Fitting a nanobody to a bacterial acyl carrier protein

The target, a putative acyl carrier protein from bacteria, poses a problem of mixed chemistry. It is small and acidic, and its exposed nonpolar side chains lie close to charged ones. A binder has to shield greasy surface from water without burying a charge that lacks a partner. Nothing here was measured, since every structure and every effect on binding comes from computer prediction.

Target sequence: MEEKLISIFNTVREGSGLGDLTTINDQMDLRKDIGFDSFNLAELTVHVEEEFGVDIFEDGIVNTVGEIKAKLNS

Starting nanobody sequence: QVQLAETGGGLVQPGGARTLSCAASESIFSFNVIGWYRQAPGKPRELVAEILPGKYLFYGDSLKGRFTISRDNAANTVNLQMNNLAPEDTALYYCNARRFVGGGAESYWGQGTQVTVSS

Here is the predicted structure of the unmutated complex.
């Protein structure tokens, strides 16, 4: 799961000219730490649904990597 | 060419409420993010609220839960309900819509609608 998330994050970050992440942790904030704006978050949801079959924003706001993982494990 | 039109601005008393509407010339579901921004004179433009298709709402930090963004599918609008308005909310309010296109992104802005909260 985590390796796929890093790959997805790097795909979205590349579109914004950001460098690649090598690691992630559950406390990282999607906006402040991963560097996503709302448009990047919209792109993120497309990739996550394609890979995992889950709409991570179905139930509301998700702010951290840990919250994404919780949606994927539920 | 995508056209965005803001309506609902005007003069309002402190503590009052106002609903702004952003009408789009094509389906609002053709965009990946639609949002409201505001700019007071001499200040930078700031994010008020954004809505993604279906499920995600995001609000700027300064709003303190007083504003609500929503879609009206029948009217093809994105609306901003503003409650408990204060003079600090006086600004030109803009609608923005953005979407993915092959190899990039498109971003569209409306002309803006003025909200003035009397002191």
């Amino acid at each position: 799961m985590e390796e796929k998330l890093i790959s997805i994050f790097n795909t979205v970050r590349e579109g914004s000219g950001l460098g690649d992440l090598t690691t992630i942790n559950d406390q990282m904030d999607l906006r402040k730490d991963i560097g996503f704006d709302s448009f990047n978050l919209a792109e993120l949801t497309v990739h996550v649904e394609e890979e995992f079959g889950v709409d991570i924003f179905e139930d509301g706001i998700v702010n951290t990597v840990g919250e994404i993982k919780a949606k994927l494990n539920s | 060419q995508v056209q965005l039109a803001e309506t609902g601005g005007g003069l309002v008393q402190p503590g009052g409420a106002r609903t702004l509407s952003c009408a789009a010339s094509e389906s609002i579901f053709s965009f990946n993010v639609i949002g409201w921004y505001r700019q007071a004179p001499g200040k930078p433009r700031e994010l008020v609220a954004e809505i993604l298709p279906g499920k995600y709402l995001f609000y700027g930090d300064s709003l303190k839960g007083r504003f609500t963004i929503s879609r009206d599918n029948a009217a093809n609008t994105v609306n901003l309900q503003m409650n408990n308005l204060a003079p600090e909310d006086t600004a030109l309010y803009y609608c923005n819509a953005r979407r993915f296109v092959g190899g990039g992104a498109e971003s569209y802005w409306g002309q803006g609608t003025q909200v003035t909260v009397s002191s």

Residues are numbered sequentially along each chain, not by an antibody scheme. The nanobody's binding loops are CDR1, CDR2 and CDR3. Each variant is made from the running best and compared with it. The first running best is the starting design, which the calculation cannot place reliably on the target.

What does N32→Y do in the binder's CDR1? With no settled complex, the small polar asparagine has no identifiable partner.

Result: The mutation is predicted to diminish binding and is dropped. The tyrosine variant also lacks a dependable position, so no contact explains the loss.

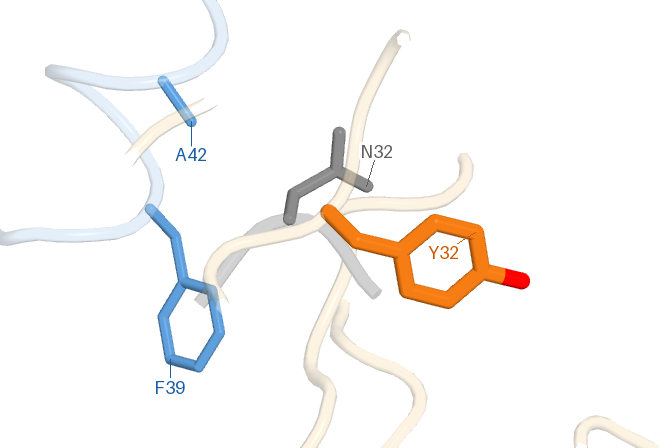
N32→Y near target F39 and A42, with the old side chain in gray, the new one in orange and target residues in blue, as in all the close-ups. Throughout, dashed lines are the polar contacts of just the one model drawn; the text goes by what most predictions agree on, which may be fewer bonds.

How does A105→M, a longer nonpolar side chain in CDR3, fare? The alanine has no established contact.

Result: Predicted binding is essentially unchanged, and alanine stays. The complex remains too uncertain to show whether methionine reaches anything.

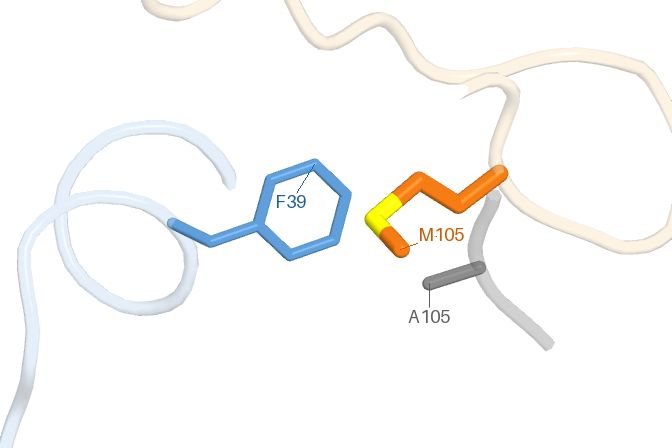
A105→M beside target F39.

What follows from S107→D, which adds a negative charge to CDR3? No target partner can be assigned to the serine.

Result: The calculation is about indifferent, and the mutation is not kept. The binder's placement is still unresolved.

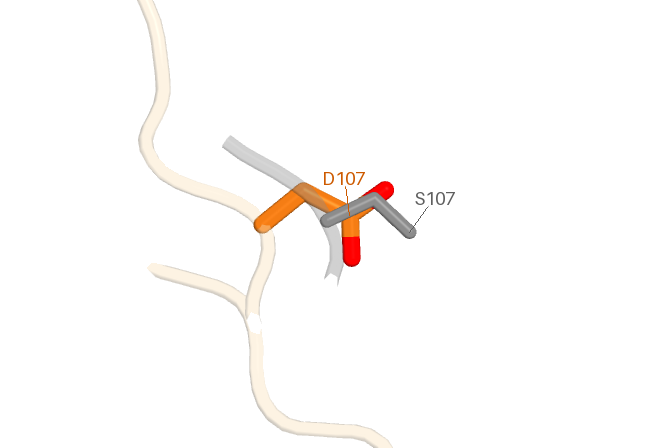
S107→D, with no target residue close enough to be drawn.

What happens when R99→L trades a positive charge in CDR3 for a nonpolar branch? The arginine's contacts are likewise unknown.

Result: This variant is disfavored by the calculation, so the starting design stays. Losing a positive charge could hurt against an acidic target, but there is no trustworthy structure to confirm that.

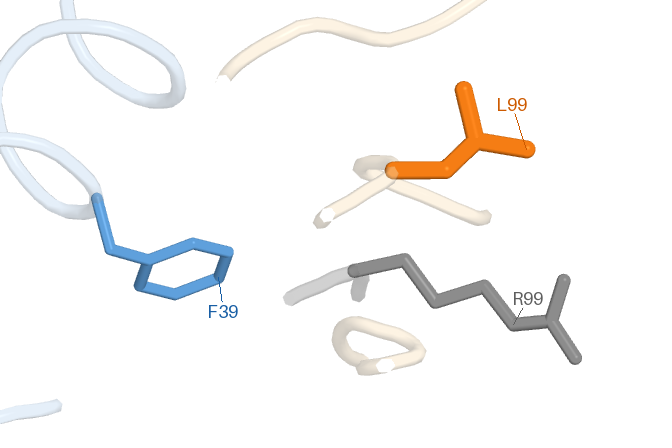
R99→L near target F39.

What comes of pairing N32→V in CDR1 with E50→D in CDR2? Neither old residue has a defined contact.

Result: Together they are predicted to boost binding, and the variant becomes the running best. A credible complex now appears. Binder V32 rests against F39 and A42 on a target helix, and binder D50 forms a hydrogen bond with target S38. Valine plausibly suits that nonpolar patch, while the shorter acid may sit at a better distance from the serine hydroxyl. The credit cannot be divided between them.

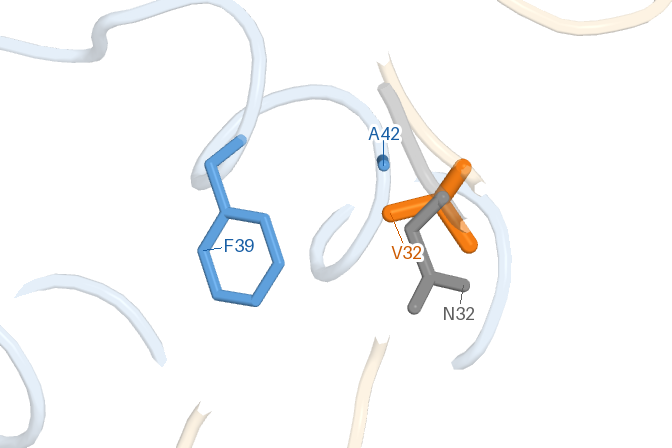
N32→V with target F39 and A42.

How do D50→Q and Y56→W act together in CDR2? Binder D50 bonds to target S38, while binder Y56 forms a hydrogen bond with target R31 and lies against L41, F57 and I61.

Result: The calculation strongly disfavors the pair, which is discarded. The binder no longer docks convincingly. Glutamine is longer than aspartate and uncharged, and tryptophan is bulkier than tyrosine and lacks its hydroxyl, so either could be responsible.

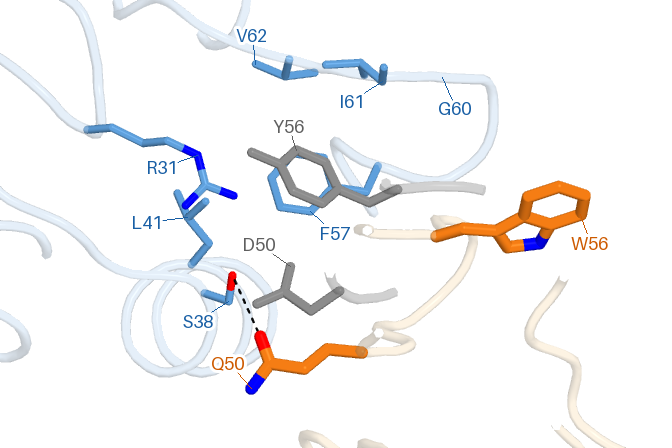
Y56→W and D50→Q among target R31, S38, L41, F57 and I61.

What does F100→Y, one added hydroxyl in CDR3, change? The phenylalanine contacts target F39, A42 and E43.

Result: Predicted binding stays about level, and F100 is retained. Tyrosine still touches F39 and E43 and makes a hydrogen bond to the E43 backbone, but leaves A42. Elsewhere, binder K55 gains a salt bridge with target D55, while binder V32 loses A42 and binder Y56 loses F57 and I61. The polar gains may simply offset the lost packing.

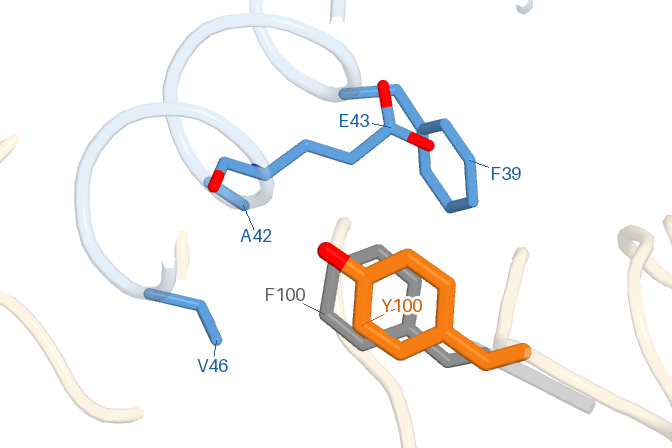
F100→Y with target F39, A42, E43 and V46.

What is the effect of V32→F with L52→E? Binder V32 touches target F39 and A42, and L52, in CDR2, touches target S38, A42 and F57.

Result: Binding is predicted to diminish sharply, and neither mutation is kept. No reliable arrangement survives. Phenylalanine may crowd the helix, or glutamate may pay heavily for bringing a charge onto a largely nonpolar patch.

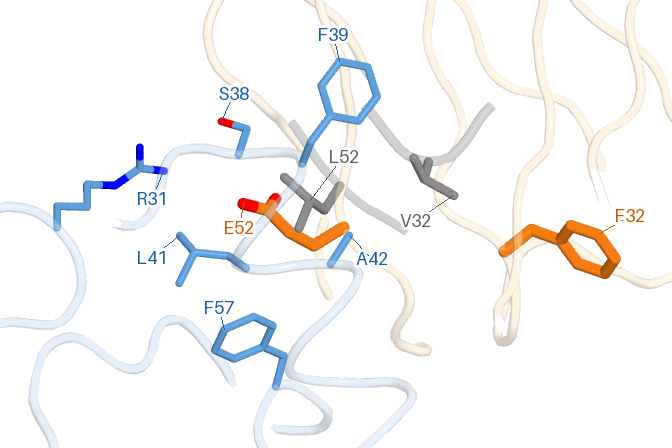
L52→E and V32→F near target S38, F39, L41, A42 and F57.

What does A105→M do in a binder that carries V32 and D50? Here the alanine touches target F39.

Result: The mutation is favored by the calculation and joins the running best. Methionine also lies against F39, and its longer, flexible chain probably covers the ring more fully. Binder K55 gains a salt bridge with target D55, binder L57 meets target F57, and binder Y59 meets target R31. Meanwhile binder Y56 leaves F57 and I61, and binder F58 leaves R31. The same mutation was neutral earlier, which suggests that it helps only once other residues position the binder.

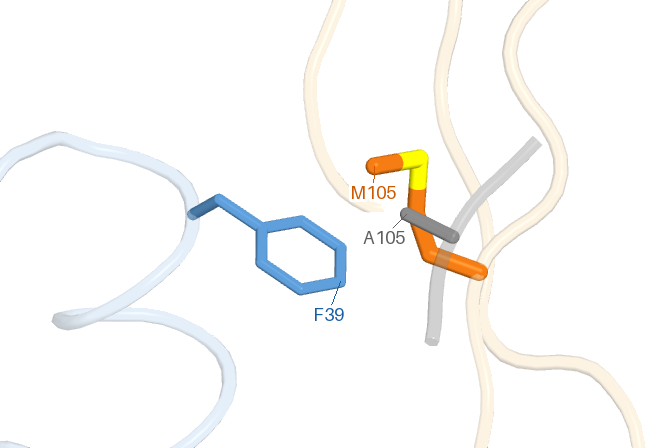
A105→M with target F39.

How does the design respond to F100→S? The binder's ring now spans target F39, A42, E43 and V46.

Result: A large drop in binding is predicted, and F100 stays. The complex becomes uncertain. Since this mutation stands alone, the loss belongs to position 100, where a small polar serine probably leaves bare the stretch of helix that phenylalanine or tyrosine can cover.

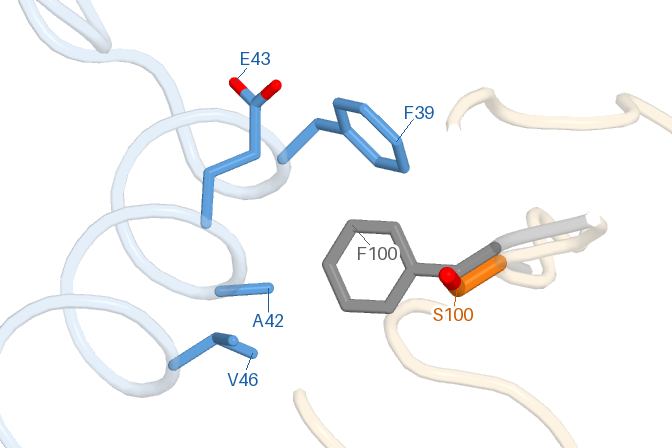
F100→S laid onto the earlier design's pose, with target F39, A42, E43 and V46.

What about D50→G combined with F100→H? Binder D50 supplies the hydrogen bond to target S38, and F100 covers the helix from F39 to V46.

Result: The combination is heavily disfavored and set aside. The calculation cannot settle on a placement. Glycine has no side chain to bond with S38, and histidine is a smaller, more polar ring, but their effects cannot be separated.

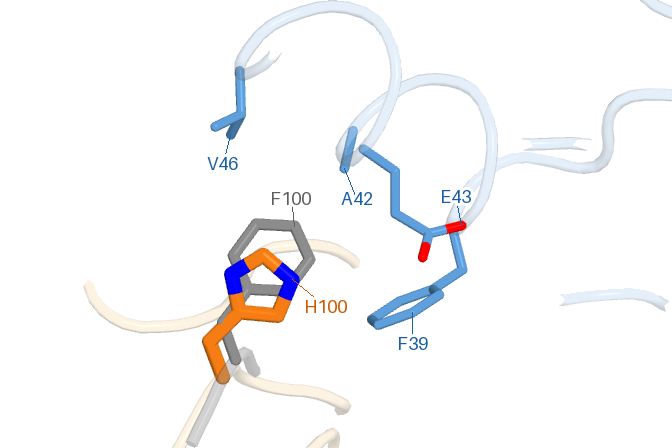
F100→H laid onto the earlier design's pose, with target F39, A42, E43 and V46.

What do F100→K and M105→Y do to CDR3? Both old residues contact target F39, and F100 also reaches A42, E43 and V46.

Result: They are predicted to diminish binding greatly, leaving the running best as it is. No dependable complex forms. Lysine could in principle pair with target E43, but it offers no flat nonpolar face, and a rigid tyrosine may not fit where methionine does.

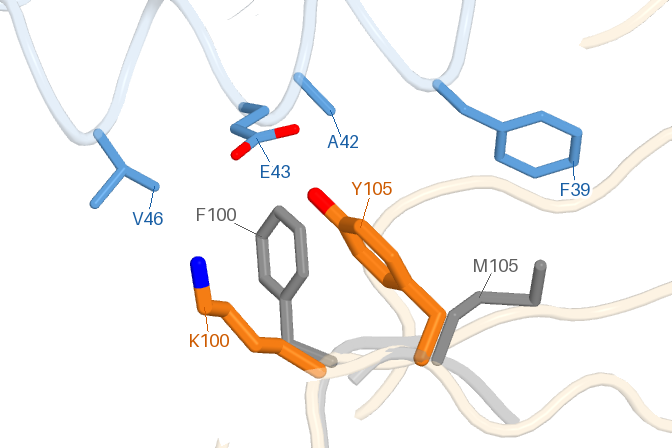
F100→K and M105→Y near target F39, A42, E43 and V46.

What happens with V33→S in CDR1? The binder's valine sits against target S38 and F39.

Result: This single mutation is strongly disfavored by the calculation, and V33 remains. The binder loses its defined position. Serine is smaller and polar, so the likely cost is lost nonpolar contact beside F39, though valine may also support the binder's local shape.

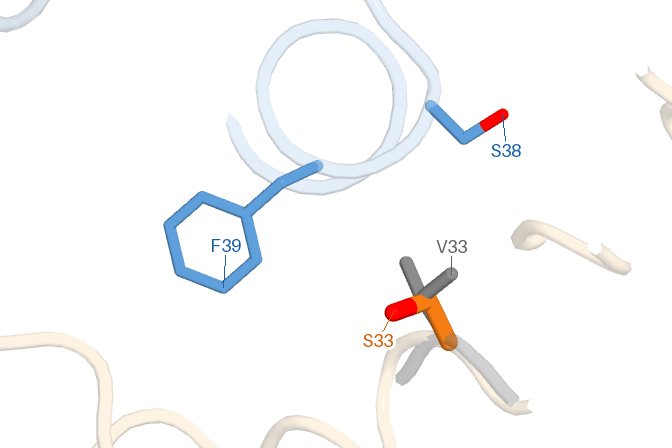
V33→S laid onto the earlier design's pose, with target S38 and F39.

How does V32→Q fare alongside D50→S? Binder V32 contacts target F39 and A42, and D50 bonds to target S38.

Result: Predicted binding falls steeply, and both are dropped. The docking is again unreliable. Glutamine brings a polar amide to a nonpolar patch, while serine may be too short or too weak an acceptor to replace aspartate.

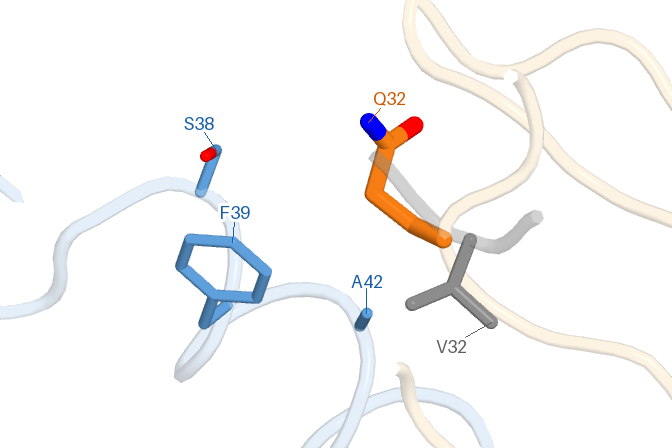
V32→Q near target S38, F39 and A42.

What if each of those residues grows by one carbon, through V32→I and D50→E? Their target partners are still F39 and A42 for the valine and S38 for the aspartate.

Result: The calculation disfavors this variant by a wide margin, so V32 and D50 stay. No convincing complex remains. Both mutations preserve chemical character, which suggests that size is critical at one or both positions.

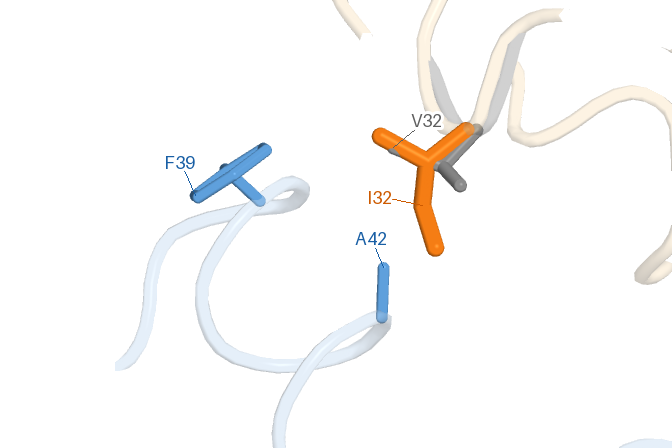
V32→I laid onto the earlier design's pose, with target F39 and A42.

What do P53→L and F58→L bring to CDR2? Neither old residue holds a consistent contact with the target.

Result: The pair is predicted to boost binding greatly and is carried into the running best. The binder shifts, with L53 meeting target A42 and L58 meeting target S38 and I61. Binder D50 now also nestles against S38, L52 reaches target L41, and Y56 forms a hydrogen bond with target D55. The contacts of binder V32 with A42, K55 with D55 and L57 with F57 are lost. The leucines probably let CDR2 fit more closely over nonpolar surface, and removing proline may free its backbone. Neither mutation is tested alone.

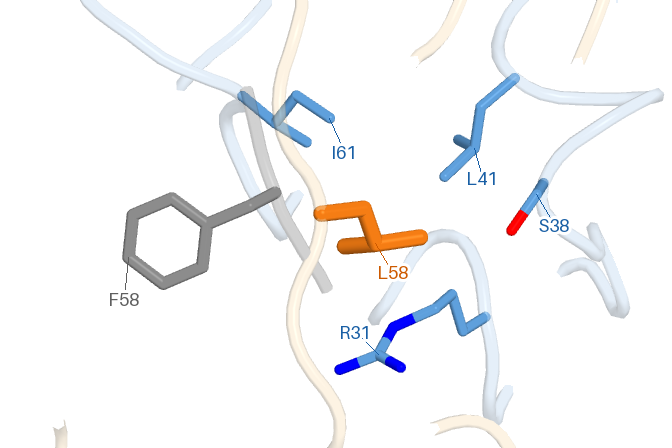
F58→L with target R31, S38, L41 and I61.

What is the outcome of Y56→K with L58→W? Binder Y56 bonds to target D55 and lies against D55, F57 and I61, while L58 touches target S38 and I61.

Result: The calculation predicts greatly diminished binding, and the variant is discarded. The binder shifts, and neither new residue keeps a lasting contact. Binder V32 regains A42, and L52 and L57 touch target F57, but D50 no longer nestles against S38 and L52 leaves L41 and A42. Lysine finds no stable salt bridge despite the target's acidity, and tryptophan may be too large for the place leucine fills.

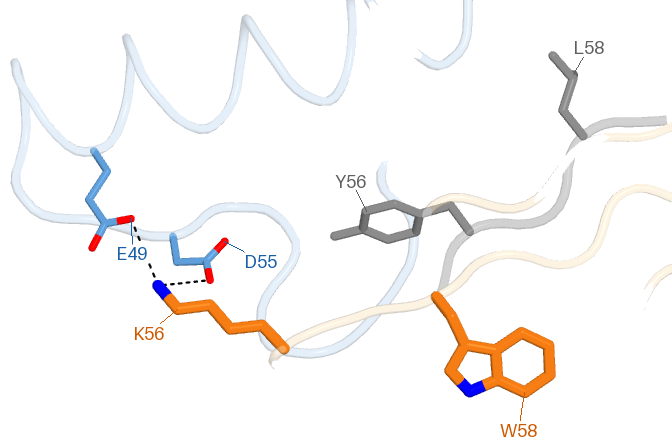
Y56→K and L58→W, with the old binder laid onto the new pose and target E49 and D55 drawn.

The best design overall carries N32→V, E50→D, P53→L, F58→L and A105→M. It is predicted to bind far better than the starting design, with a confidently modelled interface.

Final nanobody sequence: QVQLAETGGGLVQPGGARTLSCAASESIFSFVVIGWYRQAPGKPRELVADILLGKYLLYGDSLKGRFTISRDNAANTVNLQMNNLAPEDTALYYCNARRFVGGGMESYWGQGTQVTVSS

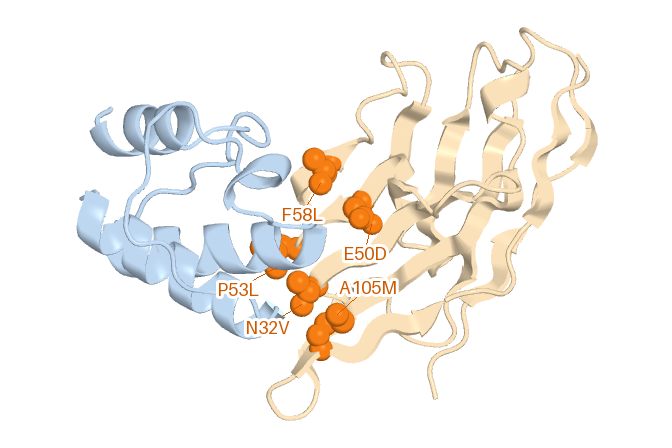
The whole final complex, with the target in pale blue, the binder in pale orange and the side chains that differ from the start as orange spheres.

The predictions favor a binder that surrounds target F39 with nonpolar side chains: valines at 32 and 33, methionine at 105 and an aromatic ring at 100, where phenylalanine and tyrosine perform about equally. They also favor leucines at binder positions 52, 53 and 58, which together cover target S38, L41, A42 and I61, and tyrosine at 56, which touches target F57 and I61 while bonding to D55. The short acid at binder position 50 pairs with target S38. Binder R98 and the framework residue D61 form modelled salt bridges with target D37 and R31 respectively, though neither is tested by mutation.

The clearest things to avoid, by these predictions, are small polar residues at binder positions 33 and 100. Variants that put charges at 52, 56 or 100, enlarge V32 or L58, or replace D50 are also disfavored, although that evidence comes from paired mutations. Acidic as this target is, the calculation favors closely fitted nonpolar contact, supported by well-placed polar partners.